Editing a minibinder against a putative cytoplasm protein

The target was a putative cytoplasm protein from Dikarya, possibly one domain of it.

Target sequence: MAEPFDANTAGNAEEIEMQFAVKTVEHLEAYEKILQTIPPKLIKFTPIDDELYNNLLDEFPEFKFEENLRELNEDEMKSAKGKERWRRFIMPYEKRVTDYNFGTLIRRRSDELYTQDNSILITRVQFFAIEIARNRAGLNEAVYLAAQAKKA

Starting binder sequence: QRFRFEAPPGLSRRETLLLWLAAQARAMREADPDYEEVRRRTPGSIDERLRKLSGYRMIKFHLE

Predicted starting complex, target first:
Amino acid sequence: MAEPFDANTAGNAEEIEMQFAVKTVEHLEAYEKILQTIPPKLIKFTPIDDELYNNLLDEFPEFKFEENLRELNEDEMKSAKGKERWRRFIMPYEKRVTDYNFGTLIRRRSDELYTQDNSILITRVQFFAIEIARNRAGLNEAVYLAAQAKKA
Amino acid sequence: QRFRFEAPPGLSRRETLLLWLAAQARAMREADPDYEEVRRRTPGSIDERLRKLSGYRMIKFHLE
């Protein structure tokens, strides 16, 4: 029995892949604009930002050292051990954070903008937790201040 | 786990990110053994069903 239109089904998958890319780029462009126009310490992400922050530092005490937040170690995050630690961190949020495990981009270095070389694909909960911690540590101020300087 | 991608020359930042993300999504889909079975079972409605899966889910593949 022949399967009609396998090429059509493949084309539909490519459309969904591009839709993901477009939505992801739209999100990073919006977030980048927010970082450049609003003092980062004023940015709120969820009703449970305090819980996300406290749990991040409990499960990842290395993030108490600012340099580990300033530049993320993608290889460690994507290692077998890193993936297991992050899965344990995000799974409790399945019913509490909308789209908790959807893919989005985080900047590798907090003092640079989104580029291919400075972008890591992670889950939405990871993005919230890390960016909350970066904002509270003042690490995202570099992007804000650079944008304000160009406006002057 | 790291994905490598080489963008064509002359693209803007936005265009480069779009192509890179689409290539990453394709790599994730091709690594997901359940996708081909779902596609095969629902060929007439795949477009609508995949869109209702909220873009592209990094479901359990993951963080393993």
């Amino acid at each position: 029995m022949a399967e009609p239109f396998d090429a059509n089904t493949a084309g539909n998958a490519e459309e969904i892949e591009m839709q993901f890319a477009v939505k992801t780029v739209e999100h990073l462009e919006a977030y980048e604009k927010i970082l450049q126009t609003i003092p980062p310490k004023l940015i709120k992400f969820t009703p449970i930002d305090d819980e996300l922050y406290n749990n991040l530092l409990d499960e990842f005490p290395e993030f108490k050292f600012e340099e580990n937040l300033r530049e993320l170690n993608e290889d460690e995050m994507k290692s077998a051990k890193g993936k297991e630690r992050w899965r344990r961190f995000i799974m409790p949020y399945e019913k509490r954070v909308t789209d908790y495990n959807f893919g989005t981009l985080i900047r590798r270095r907090s003092d640079e903008l989104y580029t291919q070389d400075n972008s890591i694909l992670i889950t939405r909960v990871q993005f919230f937790a890390i960016e909350i911690a970066r904002n509270r540590a003042g690490l995202n101020e570099a992007v804000y201040l650079a944008a304000q300087a160009k406006k002057a | 786990q790291r994905f490598r991608f080489e963008a064509p020359p002359g693209l803007s930042r936005r265009e480069t990110l779009l192509l890179w993300l689409a290539a990453q999504a394709r790599a994730m889909r091709e690594a997901d053994p359940d996708y081909e079975e779902v596609r095969r079972r629902t060929p007439g409605s795949i477009d609508e069903r995949l869109r209702k899966l909220s873009g592209y889910r990094m479901i359990k593949f993951h963080l393993e």

All structures and binding changes here were computed by a predictive model, not measured.

The first trial put histidine in place of Arg13, phenylalanine in place of Met28 and methionine in place of Ser54. Relative to the working design, at this point the starting binder, these edits were predicted to strongly disfavor complex formation. Arg13 had formed a salt bridge with target Glu32 and a hydrogen bond to the backbone of target Tyr114, whereas histidine only rested against target Thr115. Those losses may have outweighed the new packing of Phe28 on target Leu121 and Met54 on target Phe20.

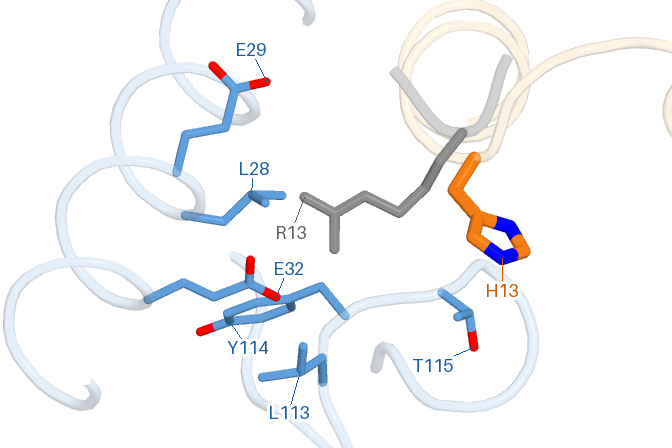
Histidine in place of Arg13 near target Glu32, Tyr114 and Thr115, with the old side chain gray, the new one orange and target residues blue. The close-ups each come from a single predicted structure, whose polar contacts are dashed; the text follows the consensus of the predictions, so the two can differ.

The next trial put phenylalanine in place of Arg13 and alanine in place of Leu63. Their predicted effect was to reduce binding greatly. The variant could not be placed reliably, so its contacts were unknown. Phenylalanine, however, lacked the charge to pair with target Glu32, and alanine was probably too short to replace leucine against target Trp86, Arg87 and Ile90.

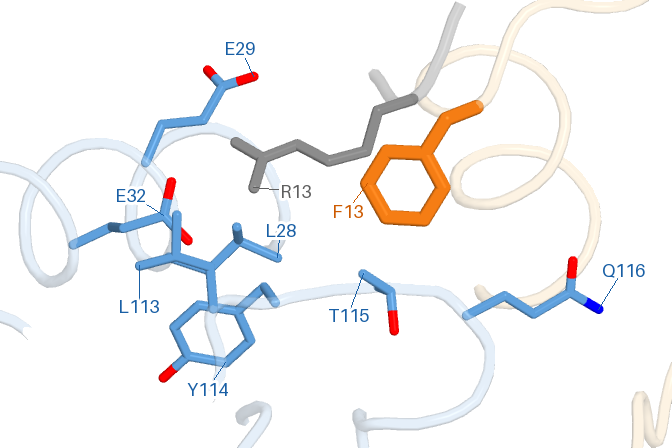
Phenylalanine in place of Arg13, near target Glu32 and Tyr114.

With tyrosine in place of Arg39 and serine in place of Arg40, the binder was predicted to associate less readily than the working design. Neither arginine had kept a consistent contact. Tyr39 reached target Phe20, but the binder as a whole sat differently, so local contacts did not explain the loss.

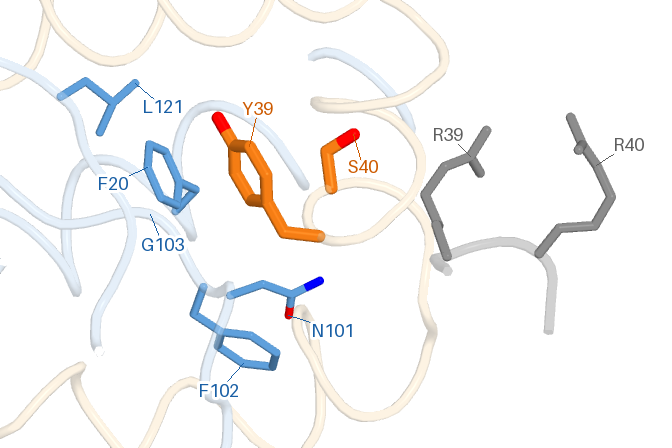
Tyrosine in place of Arg39 and serine in place of Arg40, with target Phe20 and Phe102, and the old binder overlaid on the new pose.

Phenylalanine in place of each of Trp20, Ala25 and Arg39 was a predicted gain for binding, and this variant became the working design. Phe25 kept alanine's contacts with target Glu17 and Phe20 and added target Ala21 and Leu121, while Phe39 found target Phe5. The binder's smaller ring at position 20 kept target Gln116 but gave up target Leu105 and Ser119. Added nonpolar packing plausibly helped, though no single edit could be credited.

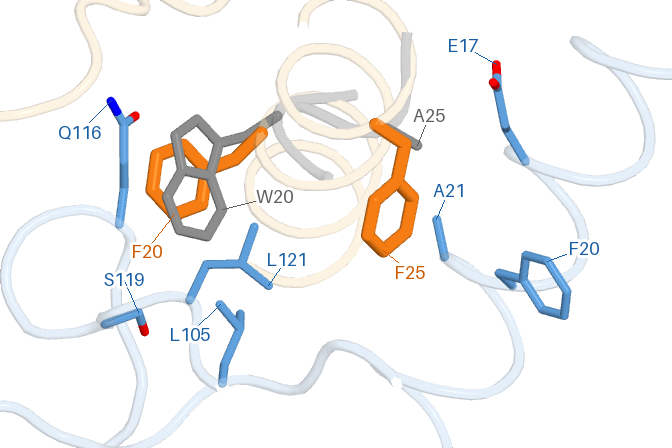
Phenylalanine in place of Ala25 and Trp20, near target Glu17, Phe20, Gln116 and Leu121.

Next came asparagine in place of Ser54 and serine in place of Glu64: a better predicted binder, and both edits were carried forward. Ser54 had by now been lying against target Phe20. Asn54 instead met target Phe102 and hydrogen-bonded to the backbone of target Gly103, a natural partner for an amide side chain. Position 64 held target Lys83 through its own backbone both before and after.

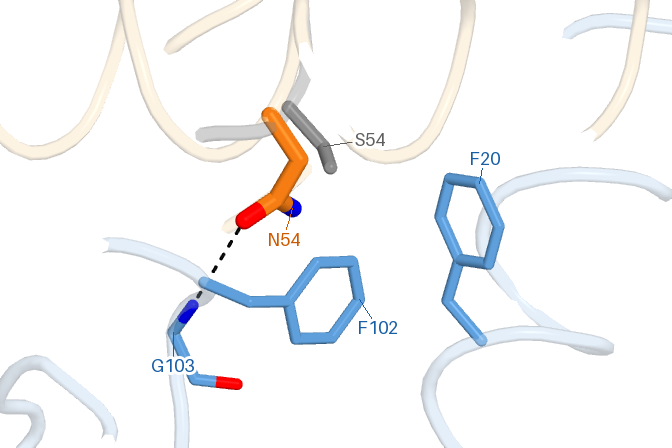
Asparagine in place of Ser54, near target Phe20, Phe102 and Gly103.

The binder bearing glutamine in place of Arg13, tyrosine in place of Phe20 and histidine in place of Phe39 was expected to engage the target far less tightly than the working design. No trustworthy arrangement of the complex emerged. The edits removed the charge facing target Glu32 and put more polar rings where phenylalanines had touched target Leu105 and Phe5, and any of these changes could have hurt.

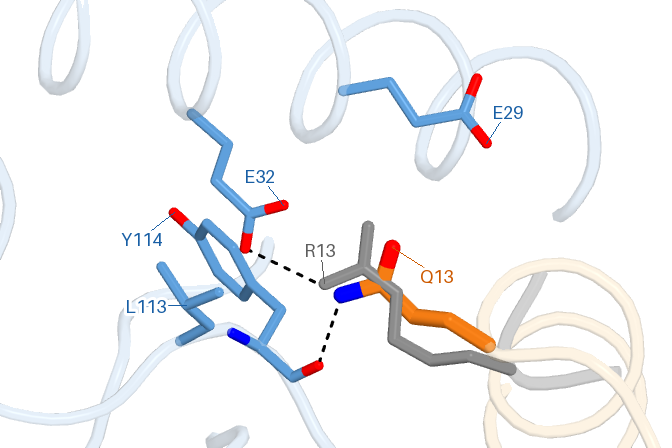
Glutamine in place of Arg13, near target Glu29, Glu32 and Tyr114.

Leucine in place of Gln24 and serine in place of Gly55 seemed, in the model, to strongly disfavor complex formation. Leucine kept the contact with target Leu121, and serine still hydrogen-bonded to target Asn101, as glycine's backbone had. Elsewhere, binder Thr16 and Phe20 lost target Gln116 and Leu105, respectively. A side chain at position 55 may have crowded a close approach, but the contacts did not clearly account for so large a drop.

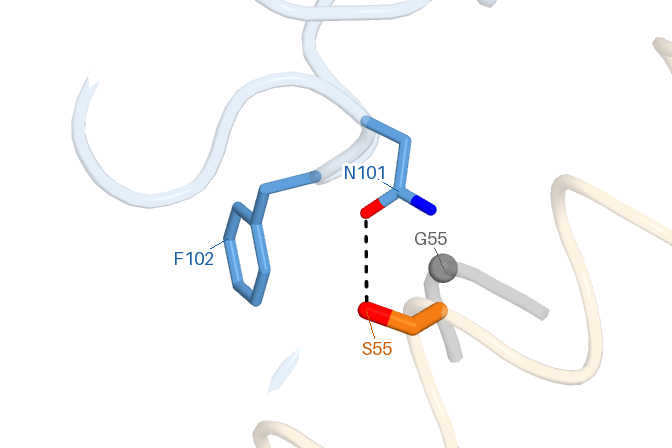
Serine in place of Gly55, near target Asn101 and Phe102.

What tryptophan in place of Leu18 and alanine in place of His62 did to predicted binding was reduce it. Leucine had fitted against Ala21, Val22 and Val25 on a target helix, and the bulkier tryptophan retained only the valines. Alanine still touched target Leu121, but its hydrogen bond to target Lys78 came from the backbone. Either a poorer fit at position 18 or the missing histidine side chain could have been responsible.

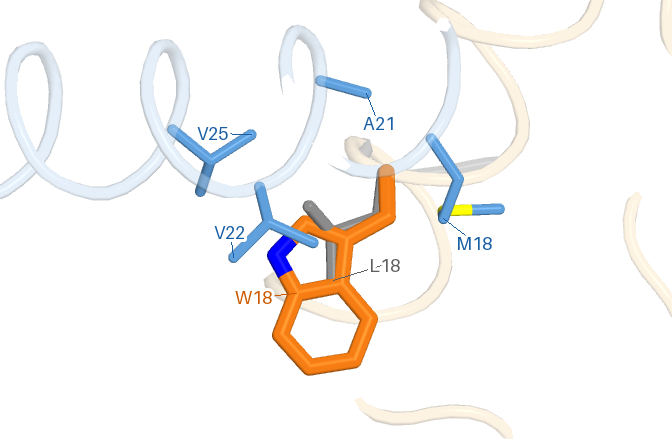
Tryptophan in place of Leu18, near target Ala21, Val22 and Val25.

A variant with leucine in place of Arg26 and phenylalanine in place of Asn54 was computed to associate less readily than the working design. Leucine gave up a salt bridge with target Glu14 and found no lasting substitute. Phe54 lay against target Phe20, Phe102 and Gly103 but could not reproduce the amide's hydrogen bond. The extra packing apparently did not repay the lost polar contacts.

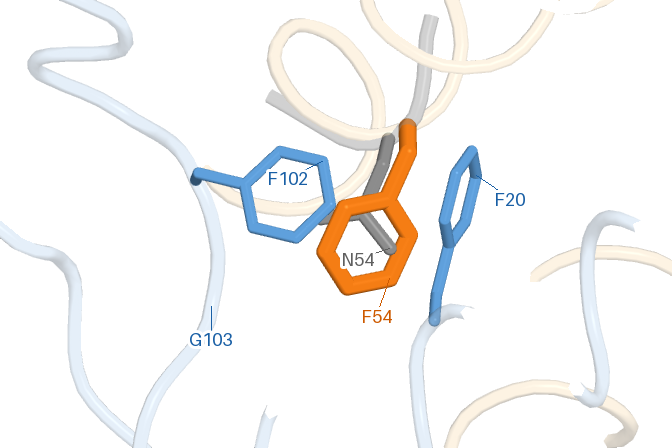
Phenylalanine in place of Asn54, near target Phe20, Phe102 and Gly103.

Glutamine in place of Arg2, with methionine in place of Phe39, was a modelled loss for binding. Arg2 had paired with target Glu74 while sitting near the like charge of target Arg108. Glutamine shed both attraction and repulsion and merely grazed target Asp75. Methionine still met target Phe5, though a flexible chain may have suited that ring less well than phenylalanine did.

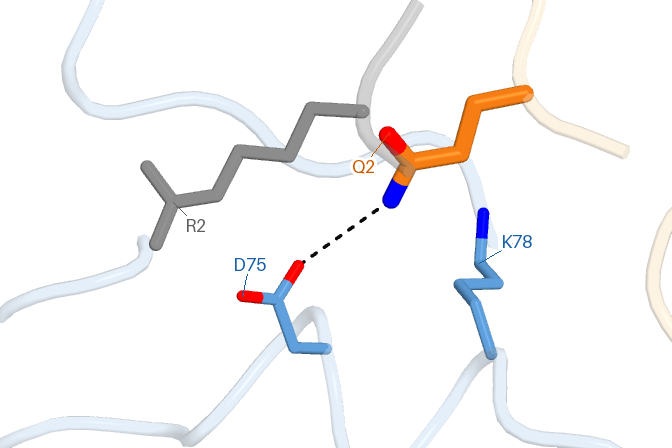
Glutamine in place of Arg2, near target Asp75 and Lys78, with the old binder overlaid on the new pose.

Then came tyrosine in place of Phe25 and alanine in place of Leu63: a far worse predicted binder. Tyrosine kept target Glu17 and Phe20 and added contacts, including a hydrogen bond to target Thr24. Alanine, however, lost leucine's hold on target Trp86, Arg87 and Ile90, and the binder shifted position. Both trials containing Ala63 fared very poorly, which suggested that leucine served as an anchor, although neither isolated it.

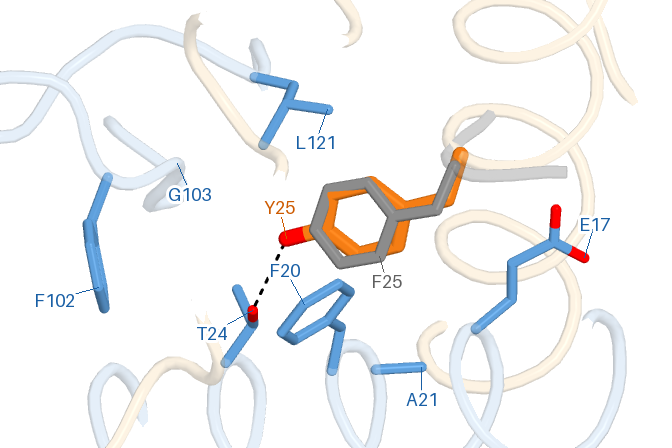
Tyrosine in place of Phe25, near target Glu17, Phe20 and Thr24.

With phenylalanine in place of Tyr35 and valine in place of Asn54, the binder was predicted to engage the target less tightly than the working design. Position 35 left target Asn8 and only brushed target Phe5. Valine touched target Phe20 but lost target Phe102 and the hydrogen bond to target Gly103. As with Phe54, a nonpolar side chain seemed a poor exchange for the amide.

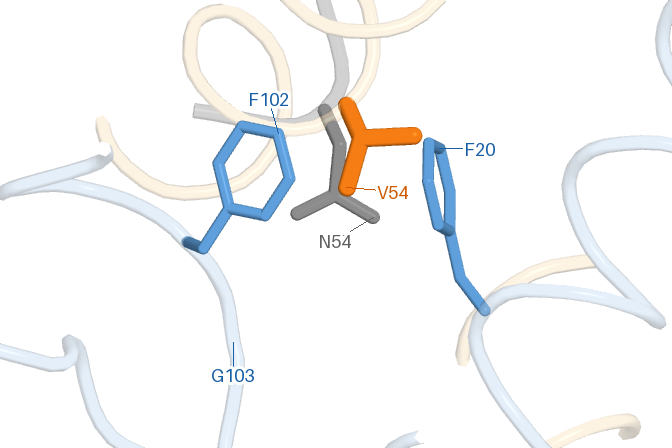
Valine in place of Asn54, near target Phe20, Phe102 and Gly103.

Leucine in place of Arg57 and glutamate in place of Ser64 were predicted to favor complex formation, and both entered the working design, returning position 64 to its starting residue. Leucine dropped arginine's hydrogen bond to target Asn8 and made no regular contact, while the backbone bond from position 64 to target Lys83 persisted. Elsewhere, Asn54 gained packing against target Phe20. Contacts at the edited positions did not explain the improvement.

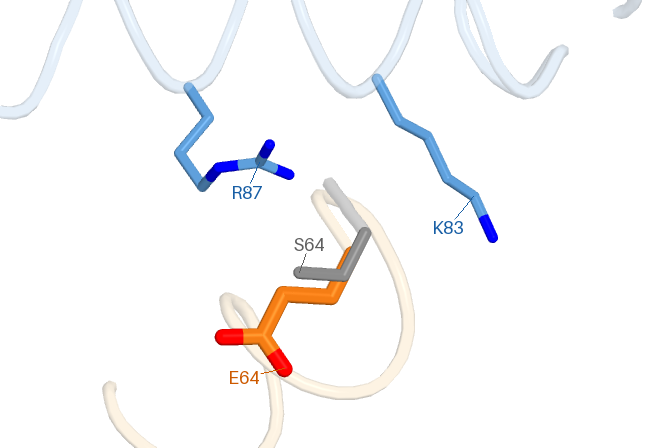
Glutamate in place of Ser64, near target Lys83 and Arg87.

Lysine in place of Arg13 and asparagine in place of Leu21 did essentially nothing to predicted binding, so the working design stayed. Lysine preserved both the salt bridge with target Glu32 and the hydrogen bond to the backbone of target Tyr114. Set beside the histidine, phenylalanine and glutamine variants, this suggested that a long, positive side chain mattered here. Asn21 kept target Ala21 and Thr24 but lost target Leu105.

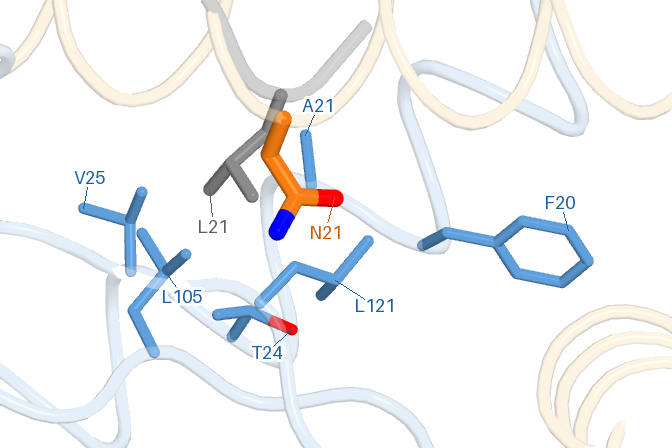
Asparagine in place of Leu21, near target Ala21, Thr24 and Leu105.

Given isoleucine in place of Leu18 and aspartate in place of Leu63, the binder was expected to associate less readily than the working design. Isoleucine kept target Ala21, Val22 and Val25 but missed target Met18, which leucine had come to touch. Aspartate formed a salt bridge with target Arg87 at the expense of packing on target Trp86 and Ile90, probably an unfavorable trade on so nonpolar a patch.

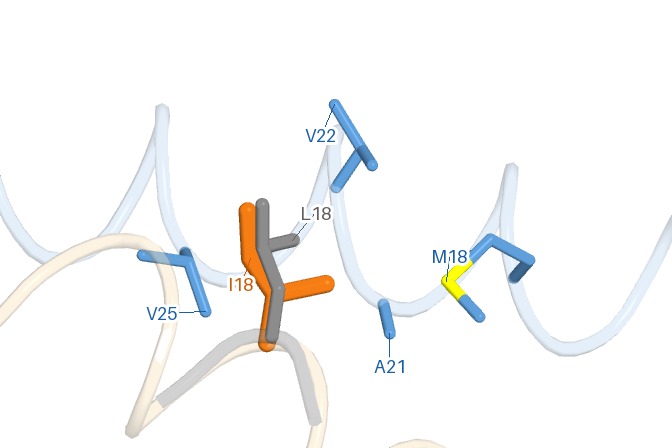
Isoleucine in place of Leu18, near target Met18, Ala21, Val22 and Val25.

Leucine in place of Glu36, again with aspartate in place of Leu63, was a large computed loss for binding. Glu36 had rested on target Pro4 and Phe5, whereas leucine only skimmed target Ala10 and Ile16. Asp63 made the same trade as before, and its neighbors His62 and Glu64 lost their hydrogen bonds to target Lys78 and Lys83. Phe39 also left target Phe5, so loosening at two separate patches may explain the size of the drop.

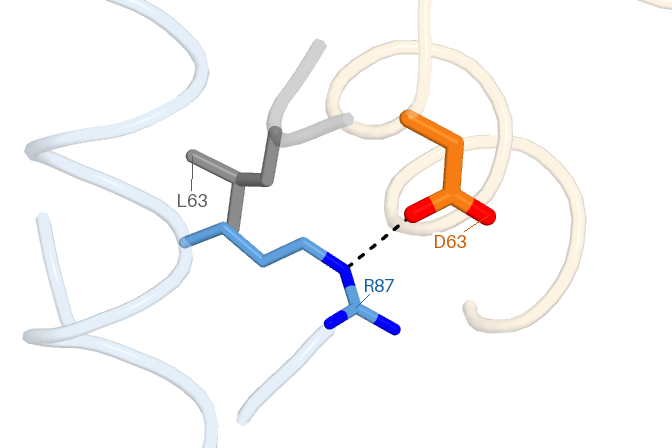
Aspartate in place of Leu63, near target Arg87, with the old binder overlaid on the new pose.

Another trial put valine in place of Phe25 and phenylalanine in place of Leu63: a worse predicted binder. Valine still met target Glu17 and Phe20, with a smaller side chain. Phe63 kept leucine's packing partners and added target Thr123 and Gln126, but Gly55 and His62 lost their hydrogen bonds to target Asn101 and Lys78. The changes in size may have unsettled the surrounding fit.

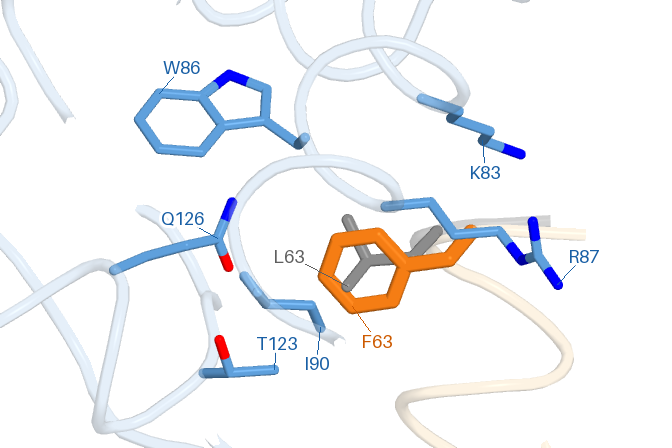
Phenylalanine in place of Leu63, near target Trp86, Arg87, Ile90, Thr123 and Gln126.

The best design overall carried phenylalanine in place of Trp20, Ala25 and Arg39, asparagine in place of Ser54 and leucine in place of Arg57. It was predicted to bind far better than the starting binder, with a confidently modelled interface.

Final binder sequence: QRFRFEAPPGLSRRETLLLFLAAQFRAMREADPDYEEVFRRTPGSIDERLRKLNGYLMIKFHLE

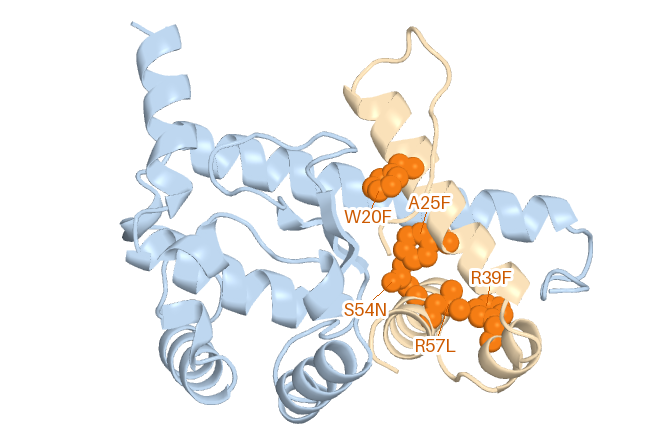
The whole final complex, with the target pale blue, the binder pale orange and side chains that differ from the start as orange spheres.

Because edits always came in groups, the preferences at single positions remained inferences. On the binder's first helix, the predictions favored arginine or lysine at position 13 to reach target Glu32 and the backbone of target Tyr114, leucine at 18 against the target helix bearing Val22 and Val25, and phenylalanine at 25 against target Glu17 and Phe20. On the second helix, they favored Tyr35, Glu36 and Phe39 around target Phe5. On the third helix and tail, they favored asparagine at 54 for the backbone of target Gly103, glycine at 55 beside target Asn101, histidine at 62 for target Lys78, and leucine at 63 against target Trp86, Arg87 and Ile90.

The predictions went against designs that removed the positive charge at binder position 13, put a nonpolar residue at 54, or made 63 small, charged or aromatic. An added contact was no assurance of better predicted binding when an established one was given up alongside it.